Side-chain swaps in an antibody Fv against an antirestriction protein

The target was an antirestriction protein from Gammaproteobacteria, possibly a single domain of it: MMNNAAQIETAVTANQIPTTSRINALPRHFGRHMMAVETVVFAYMRELVEAYQGGYWEFYDLSNGGFYMAPTGTQELRVSVSGNYFDGDMSPDAAGIVACLFAYGYLANSTGAAALSRHFHWLRDYALDHPEAGKILAAID

The starting binder was an antibody Fv with a heavy chain (HC) and a light chain (LC): VH: QVQLQESGPGLVKPSQTLSLTCSFSGFSLSSENFEAGWIRQPSGKGLEWLAHIESNDEKYYNPSLKSRLTISKDTSKNQVSLKITSVTAADTAVYFCAHIDWDEPGFRYWGQGTLVTVSS VL: DIQMTQSTSSLSASVGDRVTITCRASQSVLPPLNWYQQKPGKAVKLLIYYASRLASGVPSRFSGSGSGTDYTLTISSLQQEDFATYFCQQNLSVYLTFGQGTKLEIK

Computed backbone of the complex, before any changes:
């Protein structure tokens, strides 16, 4: 039988950042851009999710060095990206990933910061193996 | 208390290389998530950003000066350095080093500045 | 490159006055817009970051506002120690730029 050790070594995992470590998460990943990242992620969430009214977000470190944040809960959210002809339901976790990918892409271009480009690629690599990868990739296409 | 101190030559002849050093105290350049940079001010003029370096050694330069600038850090000496090649009278200025604190994203800590005069 | 314009180079005011200094960006810089105070022979001091956030140790008479391309620094009741030169700085792009400065002088 084939050994899956290589797949384990290449799989990107997400670790939820505990409440006690949240205050340092954005500065650690984004430095001076931390407030812009938060602002633009929430702006994309409001734009893309019709019924979104805020709430608590969880923060995640990725094993490849990446980061994302997503709303809590299990109730699916309707996500609409008219520029990509996407309109569909996804988990709050997947919706958060979509909002972060749009924010990182936008800020990489507007800031010129290499860190934002790295974070986009790290999160996209995680999304490829996500249970909702098809929807996430269709939304950001 | 974070403090920055610039060190420079005072006087440099045209066409030479200007070398500047910023020494940090109260903060370690081995820390994660910092940025440090150089800003200059010609007499009676405004502030001009020159370069900055991030803790991961990522470097950014003022595009109008990029070919002449080199920024580096030495974590063992707790220093950030700037070199400017092929100086002219237009490079006469007060040179500041400054540090971006991740809590308040901006140049939070500045040195007092060091005057560099380019003259024959 | 994002150009920052402070159209007023010098401004005269009296102690107690309300003073407004303006800054315009050549393109939108979101909220990452900073204000600095410079006095001769002194280290430069961060006053406002992210357009409107007051830096630690800065008196509450200072405030910042604006978004997109237009930003203001306001001193609600001018004090003797506030006569200085004020610079805006966009902090969105890694290629940082400052306004030309506005010198605030005693009337």
């Amino acid at each position: 039988m084939m050994n899956n050790a290589a797949q384990i070594e290449t799989a990107v995992t997400a670790n939820q950042i505990p409440t006690t470590s949240r205050i340092n998460a954005l500065p650690r990943h984004f430095g001076r851009h931390m407030m812009a990242v938060e602002t633009v992620v929430f702006a994309y969430m409001r734009e893309l999710v019709e019924a979104y009214q805020g709430g608590y977000w969880e923060f995640y470190d990725l094993s490849n060095g990446g980061f994302y944040m997503a709303p809590t809960g299990t109730q699916e959210l309707r996500v609409s990206v008219s520029g990509n002809y996407f309109d569909g339901d996804m988990s709050p976790d997947a919706a958060g990933i979509v909002a972060c990918l749009f924010a990182y892409g936008y800020l990489a271009n507007s800031t010129g910061a290499a860190a934002l480009s790295r974070h986009f690629h790290w999160l996209r690599d995680y999304a490829l193996d996500h249970p909702e990868a098809g929807k996430i990739l269709a939304a950001i296409d | 208390q974070v403090q920055l101190q610039e060190s420079g030559p005072g006087l440099v002849k045209p066409s030479q290389t200007l070398s500047l050093t910023c020494s940090f105290s109260g903060f370690s350049l081995s820390s994660e998530n910092f940025e440090a940079g150089w800003i200059r001010q010609p007499s009676g003029k405004g502030l001009e950003w020159l370069a900055h370096i991030e803790s991961n050694d990522e470097k950014y330069y003022n595009p109008s000066l990029k070919s002449r600038l080199t920024i580096s850090k030495d974590t063992s000496k707790n220093q950030v350095s700037l070199k400017i090649t092929s100086v002219t009278a237009a490079d006469t200025a007060v040179y500041f080093c400054a540090h971006i604190d991740w809590d308040e994203p901006g140049f939070r800590y500045w040195g007092q500045g060091t005057l560099v005069t380019v003259s024959s | 490159d994002i150009q920052m314009t402070q159209s007023t180079s010098s401004l005269s005011a009296s102690v107690g006055d309300r003073v407004t200094i303006t800054c315009r960006a050549s393109q939108s810089v979101l909220p990452p817009l900073n204000w600095y105070q410079q006095k001769p022979g002194k280290a430069v001091k961060l006053l406002i970051y992210y357009a409107s956030r007051l830096a630690s140790g800065v008196p509450s008479r200072f405030s910042g506002s604006g978004s997109g391309t237009d930003y203001t620094l306001t001193i609600s009741s001018l004090q003797q120690e506030d006569f200085a030169t004020y610079f805006c700085q966009q902090n969105l792009s890694v290629y940082l730029t400052f306004g030309q400065g506005t010198k605030l002088e005693i009337k």

All structures here were modeled and all binding outcomes predicted from them, with nothing measured. Numbering is sequential along each chain, not by an antibody scheme. Binder residues are marked HC or LC, and unmarked residues are the target's.

The starting design gathered around the target's R32, which formed a salt bridge with HC E35, hydrogen-bonded to HC H52 and LC N91, and lay against HC I100 and HC P105. Nearby, HC W102 rested on P27, while LC Y50 met M35, A36 and T39. Along another stretch of the target, LC L92, LC V94 and HC Y60 covered T111 through A114, and HC E58 paired with R118.

Variant 1. With HC D to Y at position 103 and LC V to S at position 94, the complex was predicted to be tighter than with the starting design. The aspartate had only grazed M34, whereas the tyrosine lay on P27 and hydrogen-bonded to N24, plausibly suiting a partly nonpolar patch. The serine gave up valine's packing on G112 and A113, but kept the backbone pairing with T111 and added a side-chain bond to that backbone. Both swaps were carried forward in the incumbent, the best design so far.

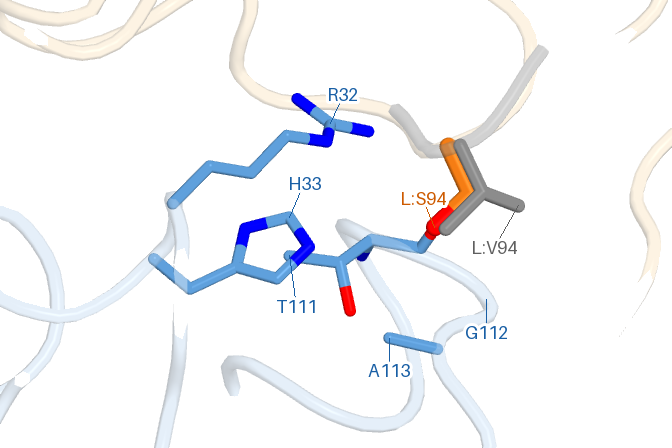
LC V to S at position 94 near R32, H33 and T111 through A113, with the old side chain gray, the new one orange and target residues blue. Dashes in these pictures mark polar contacts in a single prediction; the discussion ignores those that don't recur across predictions.

Variant 2. Swapping HC Y to F at position 60 and LC Y to K at position 50 left predicted binding far weaker. The HC tyrosine had hydrogen-bonded to the A114 backbone, and the LC tyrosine had covered M35 and A36 while bonding to T39. The variant could not be placed reliably, so the missing hydroxyl and the new charge beside nonpolar residues were only possible causes.

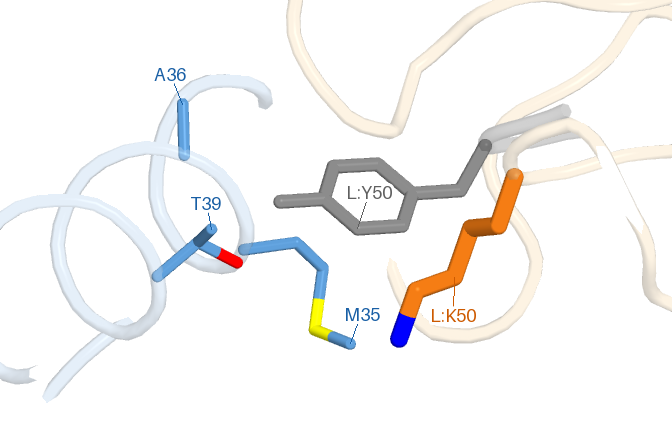
LC Y to K at position 50, with target M35, A36 and T39.

Variant 3. Carrying LC N to T at position 91 and LC L to F at position 92, the binder was expected to bind much like the incumbent. Phenylalanine settled against L107, S110 and T111, which leucine had merely brushed. Threonine kept the backbone hydrogen bond to R32 but lost asparagine's side-chain bond, and HC Y103 let go of N24. Gains and losses may have canceled, and neither swap was kept.

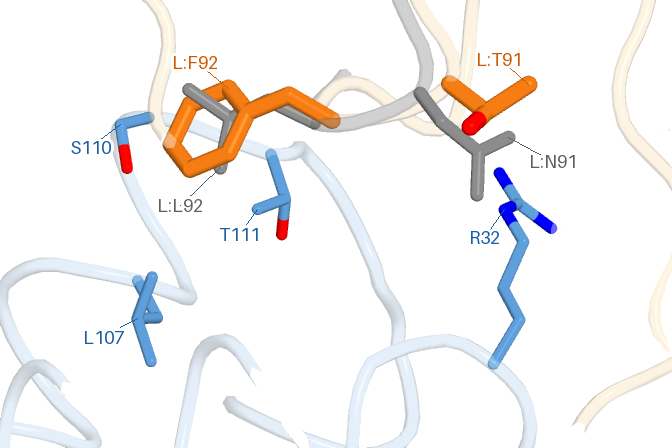
LC N to T at position 91 and L to F at position 92, with target R32, L107, S110 and T111.

Variant 4. For HC P to Y at position 105 with LC S to N at position 93, computed binding went down sharply. The proline had nestled against R32 and M35, and the serine had bonded to R32 through its backbone. No dependable model of the complex emerged, though a bulky ring may have fitted poorly where the compact proline had been.

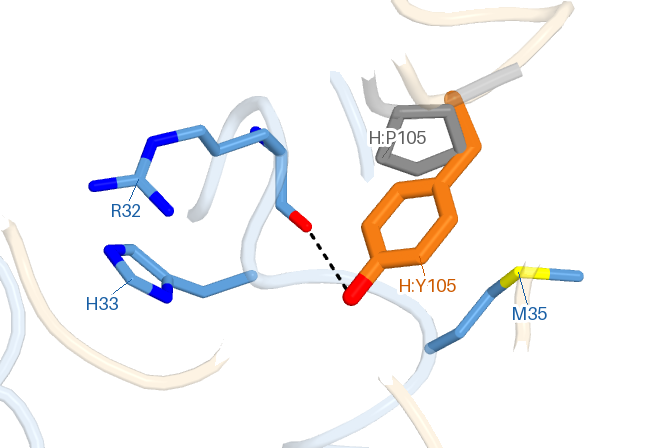
HC P to Y at position 105, with target R32, H33 and M35.

Variant 5. Once LC S to Q at position 94 and LC L to H at position 96 were made, the modeled grip was about as tight as the incumbent's. Glutamine retained the backbone pairing with T111, trading serine's side-chain bond for bonds to R32 and H33 and packing on A113. Histidine, like leucine, only skimmed R32. The new contacts brought no evident benefit, and the incumbent stayed.

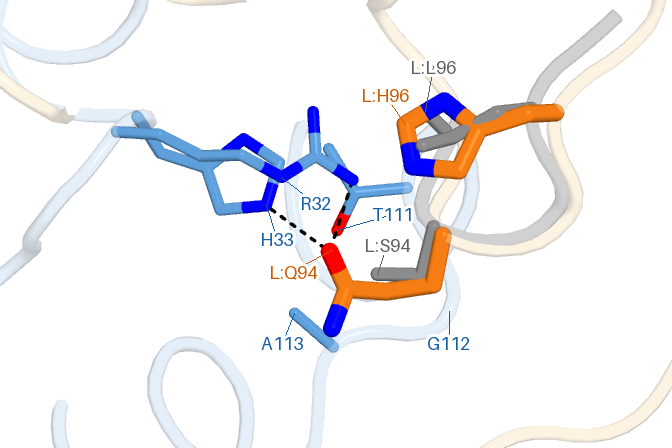
LC S to Q at position 94 and L to H at position 96, with target R32, H33 and T111 through A113.

Variant 6. The complex bearing LC L to Q at position 92 and LC S to T at position 93 was predicted to be looser than the incumbent's. Glutamine made only glancing contacts, as leucine had, and threonine preserved the backbone bond to R32. HC Y60 slipped off A113, but otherwise the contacts explained little.

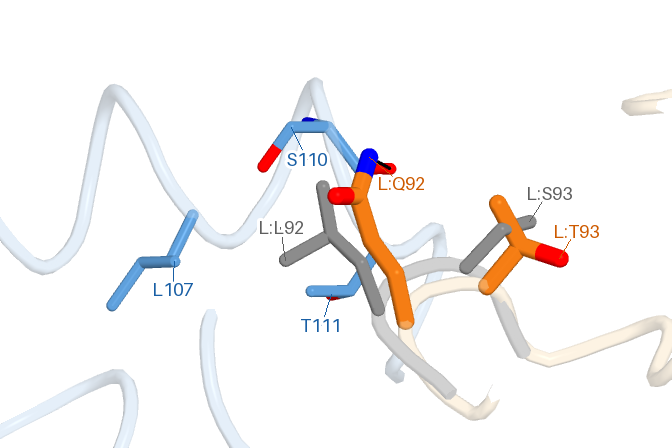
LC L to Q at position 92 and S to T at position 93, with target L107, S110 and T111.

Variant 7. Swapping LC P to Y at position 32 and LC L to F at position 92 left the binder holding the target more tightly, by prediction. The proline had scarcely reached A36, but tyrosine lay against R32, H33 and A36 and hydrogen-bonded to the backbones of R32 and A36. Phenylalanine again covered L107, S110 and T111, and its backbone bonded to H33. Together the rings apparently outweighed losses elsewhere, including HC I100 on R32 and LC Y49 on M35. This variant became the incumbent.

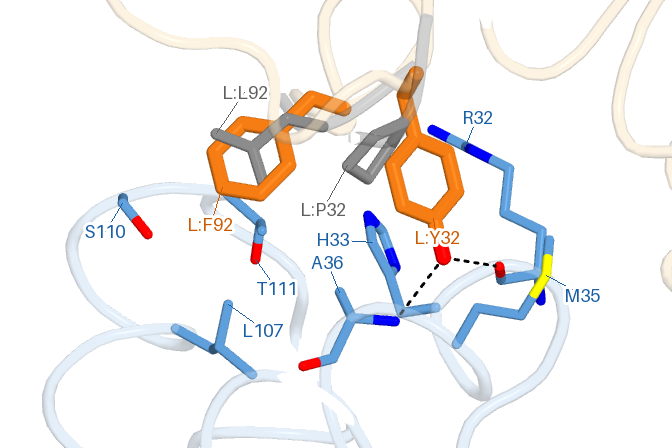
LC P to Y at position 32 and L to F at position 92, with target R32, H33, A36, L107, S110 and T111.

Variant 8. Carrying LC F to L at position 92 and LC L to I at position 96, the binder was expected to bind worse than the incumbent. The restored leucine held T111 but no longer pressed on L107 or S110, while LC position 96 stayed at the fringe of R32. This suggested that the ring's reach mattered, although the other swap could have contributed and HC Y103 also lost its bond to N24.

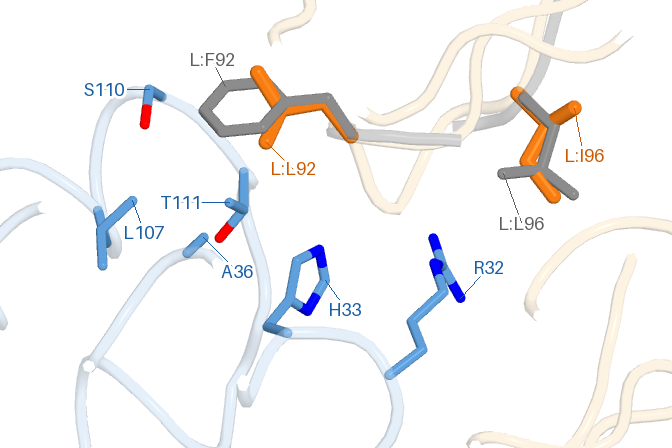
LC F to L at position 92 and L to I at position 96, with target R32, H33, L107, S110 and T111.

Variant 9. For HC P to F at position 105 with LC N to Y at position 91, computed binding fell steeply. Phenylalanine found no lasting contact to replace proline's hold on R32 and M35. Tyrosine only brushed R32 and H33, where asparagine had both packed against R32 and made a backbone bond to it. The space around this arginine may have been too confined for these rings.

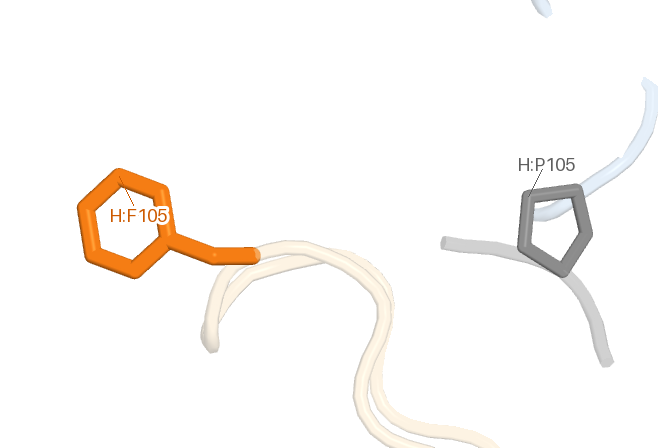
HC P to F at position 105, with the old binder laid onto the new pose.

Variant 10. Once HC W to V at position 102 and LC N to W at position 91 were made, the modeled grip was far looser than the incumbent's. Valine still met P27 and G31 but exchanged R32 for M34. The new tryptophan kept asparagine's contacts, yet LC Y32 came away from R32 and H33. Removing bulk in one place and adding it in another may have unsettled the fit around R32.

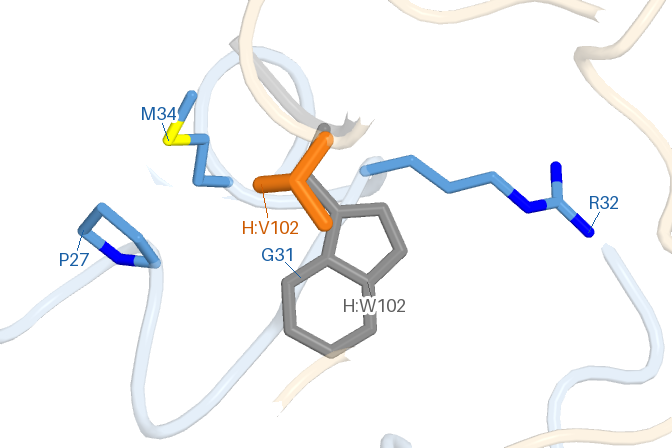
HC W to V at position 102, with target P27, G31, R32 and M34.

Variant 11. The complex bearing LC Y to I at position 50 and LC S to G at position 94 was predicted to be much looser than the incumbent's. Isoleucine still rested on M35 and glycine still paired with the T111 backbone, so the contacts did not explain the drop. Lost aromatic surface or a more flexible loop might have been responsible.

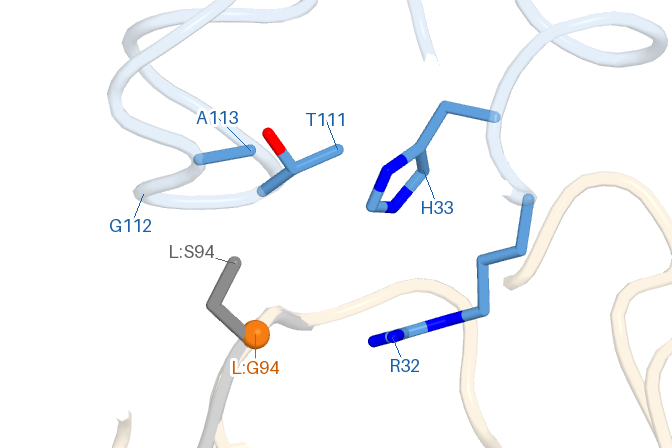
LC S to G at position 94, with target R32, H33 and T111 through A113.

Variant 12. Swapping LC Y to F at position 50 and LC Y to F at position 95 left predicted binding about as tight as before. LC F50 lay on M35 as the tyrosine had, and LC position 95 lost only a faint touch on T111 and G112. Both hydroxyls seemed dispensable, but the incumbent was retained.

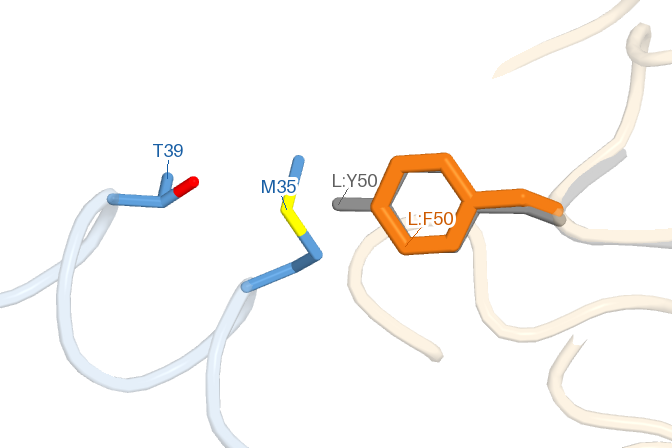
LC Y to F at position 50, with target M35 and T39.

Variant 13. Carrying HC W to N at position 102 and LC F to T at position 92, the binder was expected to bind far worse than the incumbent. The tryptophan had covered P27, G31 and R32, and the phenylalanine L107, S110 and T111. Their small polar replacements hardly reached the target, and LC Y32 lost its bonds to the R32 and A36 backbones. New hydrogen bonds elsewhere apparently could not make up for the lost packing.

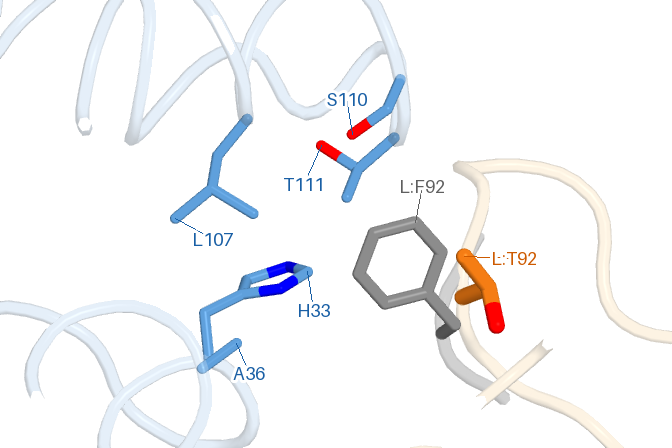
LC F to T at position 92, with target H33, A36, L107, S110 and T111.

Variant 14. For HC E to Y at position 35 with LC N to Q at position 91, computed binding dropped heavily. Both original residues had held R32, the glutamate through a salt bridge. Leaving that arginine without its countercharge was a plausible cause, but the variant's placement was too uncertain to show new contacts.

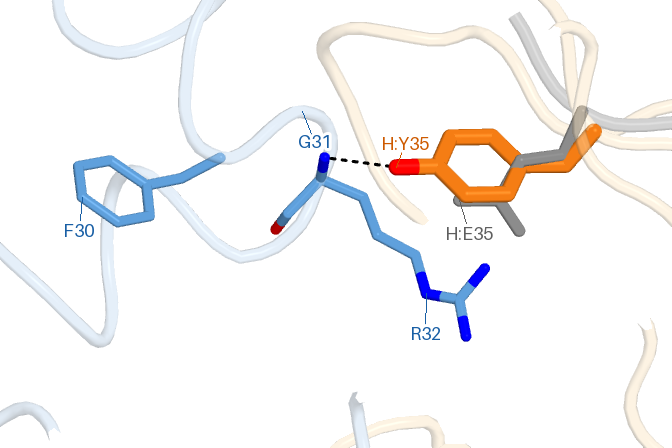
HC E to Y at position 35, with target F30, G31 and R32.

Variant 15. Once HC Y to W at position 60 and HC Y to F at position 103 were made, the modeled grip was looser than the incumbent's. Tryptophan spread over G112 through A114 but lost the hydrogen bond to the A114 backbone. Phenylalanine stayed on P27 and M34 but could not bond to N24. Either missing hydroxyl may have mattered, as might the loss of HC E58's packing on A114.

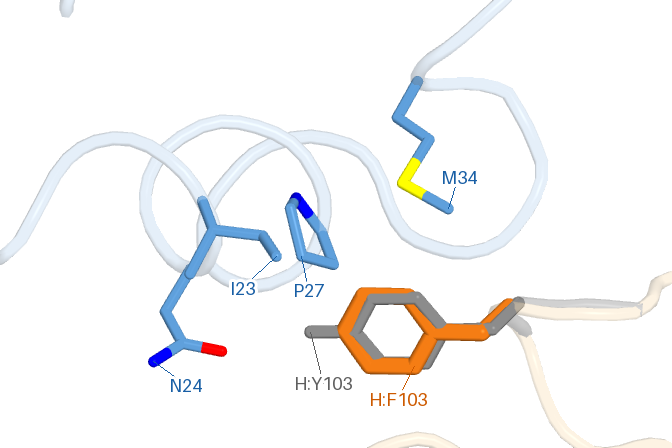
HC Y to F at position 103, with target I23, N24, P27 and M34.

The best design overall was variant 7, predicted to bind far better than the start and modeled with a confident interface. It combined HC D to Y at position 103 with LC P to Y at position 32, LC L to F at position 92 and LC V to S at position 94.

Its sequence was: VH: QVQLQESGPGLVKPSQTLSLTCSFSGFSLSSENFEAGWIRQPSGKGLEWLAHIESNDEKYYNPSLKSRLTISKDTSKNQVSLKITSVTAADTAVYFCAHIDWYEPGFRYWGQGTLVTVSS VL: DIQMTQSTSSLSASVGDRVTITCRASQSVLPYLNWYQQKPGKAVKLLIYYASRLASGVPSRFSGSGSGTDYTLTISSLQQEDFATYFCQQNFSSYLTFGQGTKLEIK

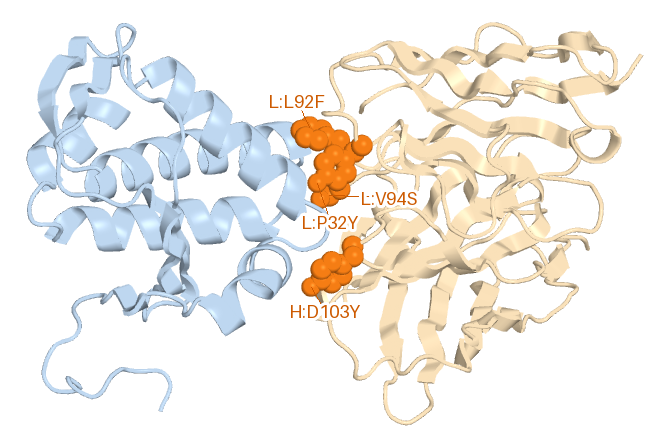
The whole final complex, with the target pale blue, the binder pale orange and side chains that differ from the start as orange spheres.

The predictions favored a binder that enclosed the target's R32, with an acid at HC position 35, a large ring at HC position 102 and compact residues at HC position 105 and LC position 91. Around that center they favored aromatic side chains: HC Y103 on P27 and N24, LC Y32 on R32, H33 and A36, LC F92 on L107, S110 and T111, and tyrosine or phenylalanine at LC position 50 on M35. Serine or glutamine served at LC position 94, whose backbone paired with T111. The best design also kept HC Y60 bonded to the A114 backbone and HC E58, never varied, paired with R118.

Because swaps came in pairs, each single-position preference remained an inference. With that caution, the predictions argued against large rings at HC position 105 or LC position 91, shrinking HC W102 or LC F92, removing the charge of HC E35 or the ring of LC Y50, and giving up the hydroxyls of HC Y60 and HC Y103 together.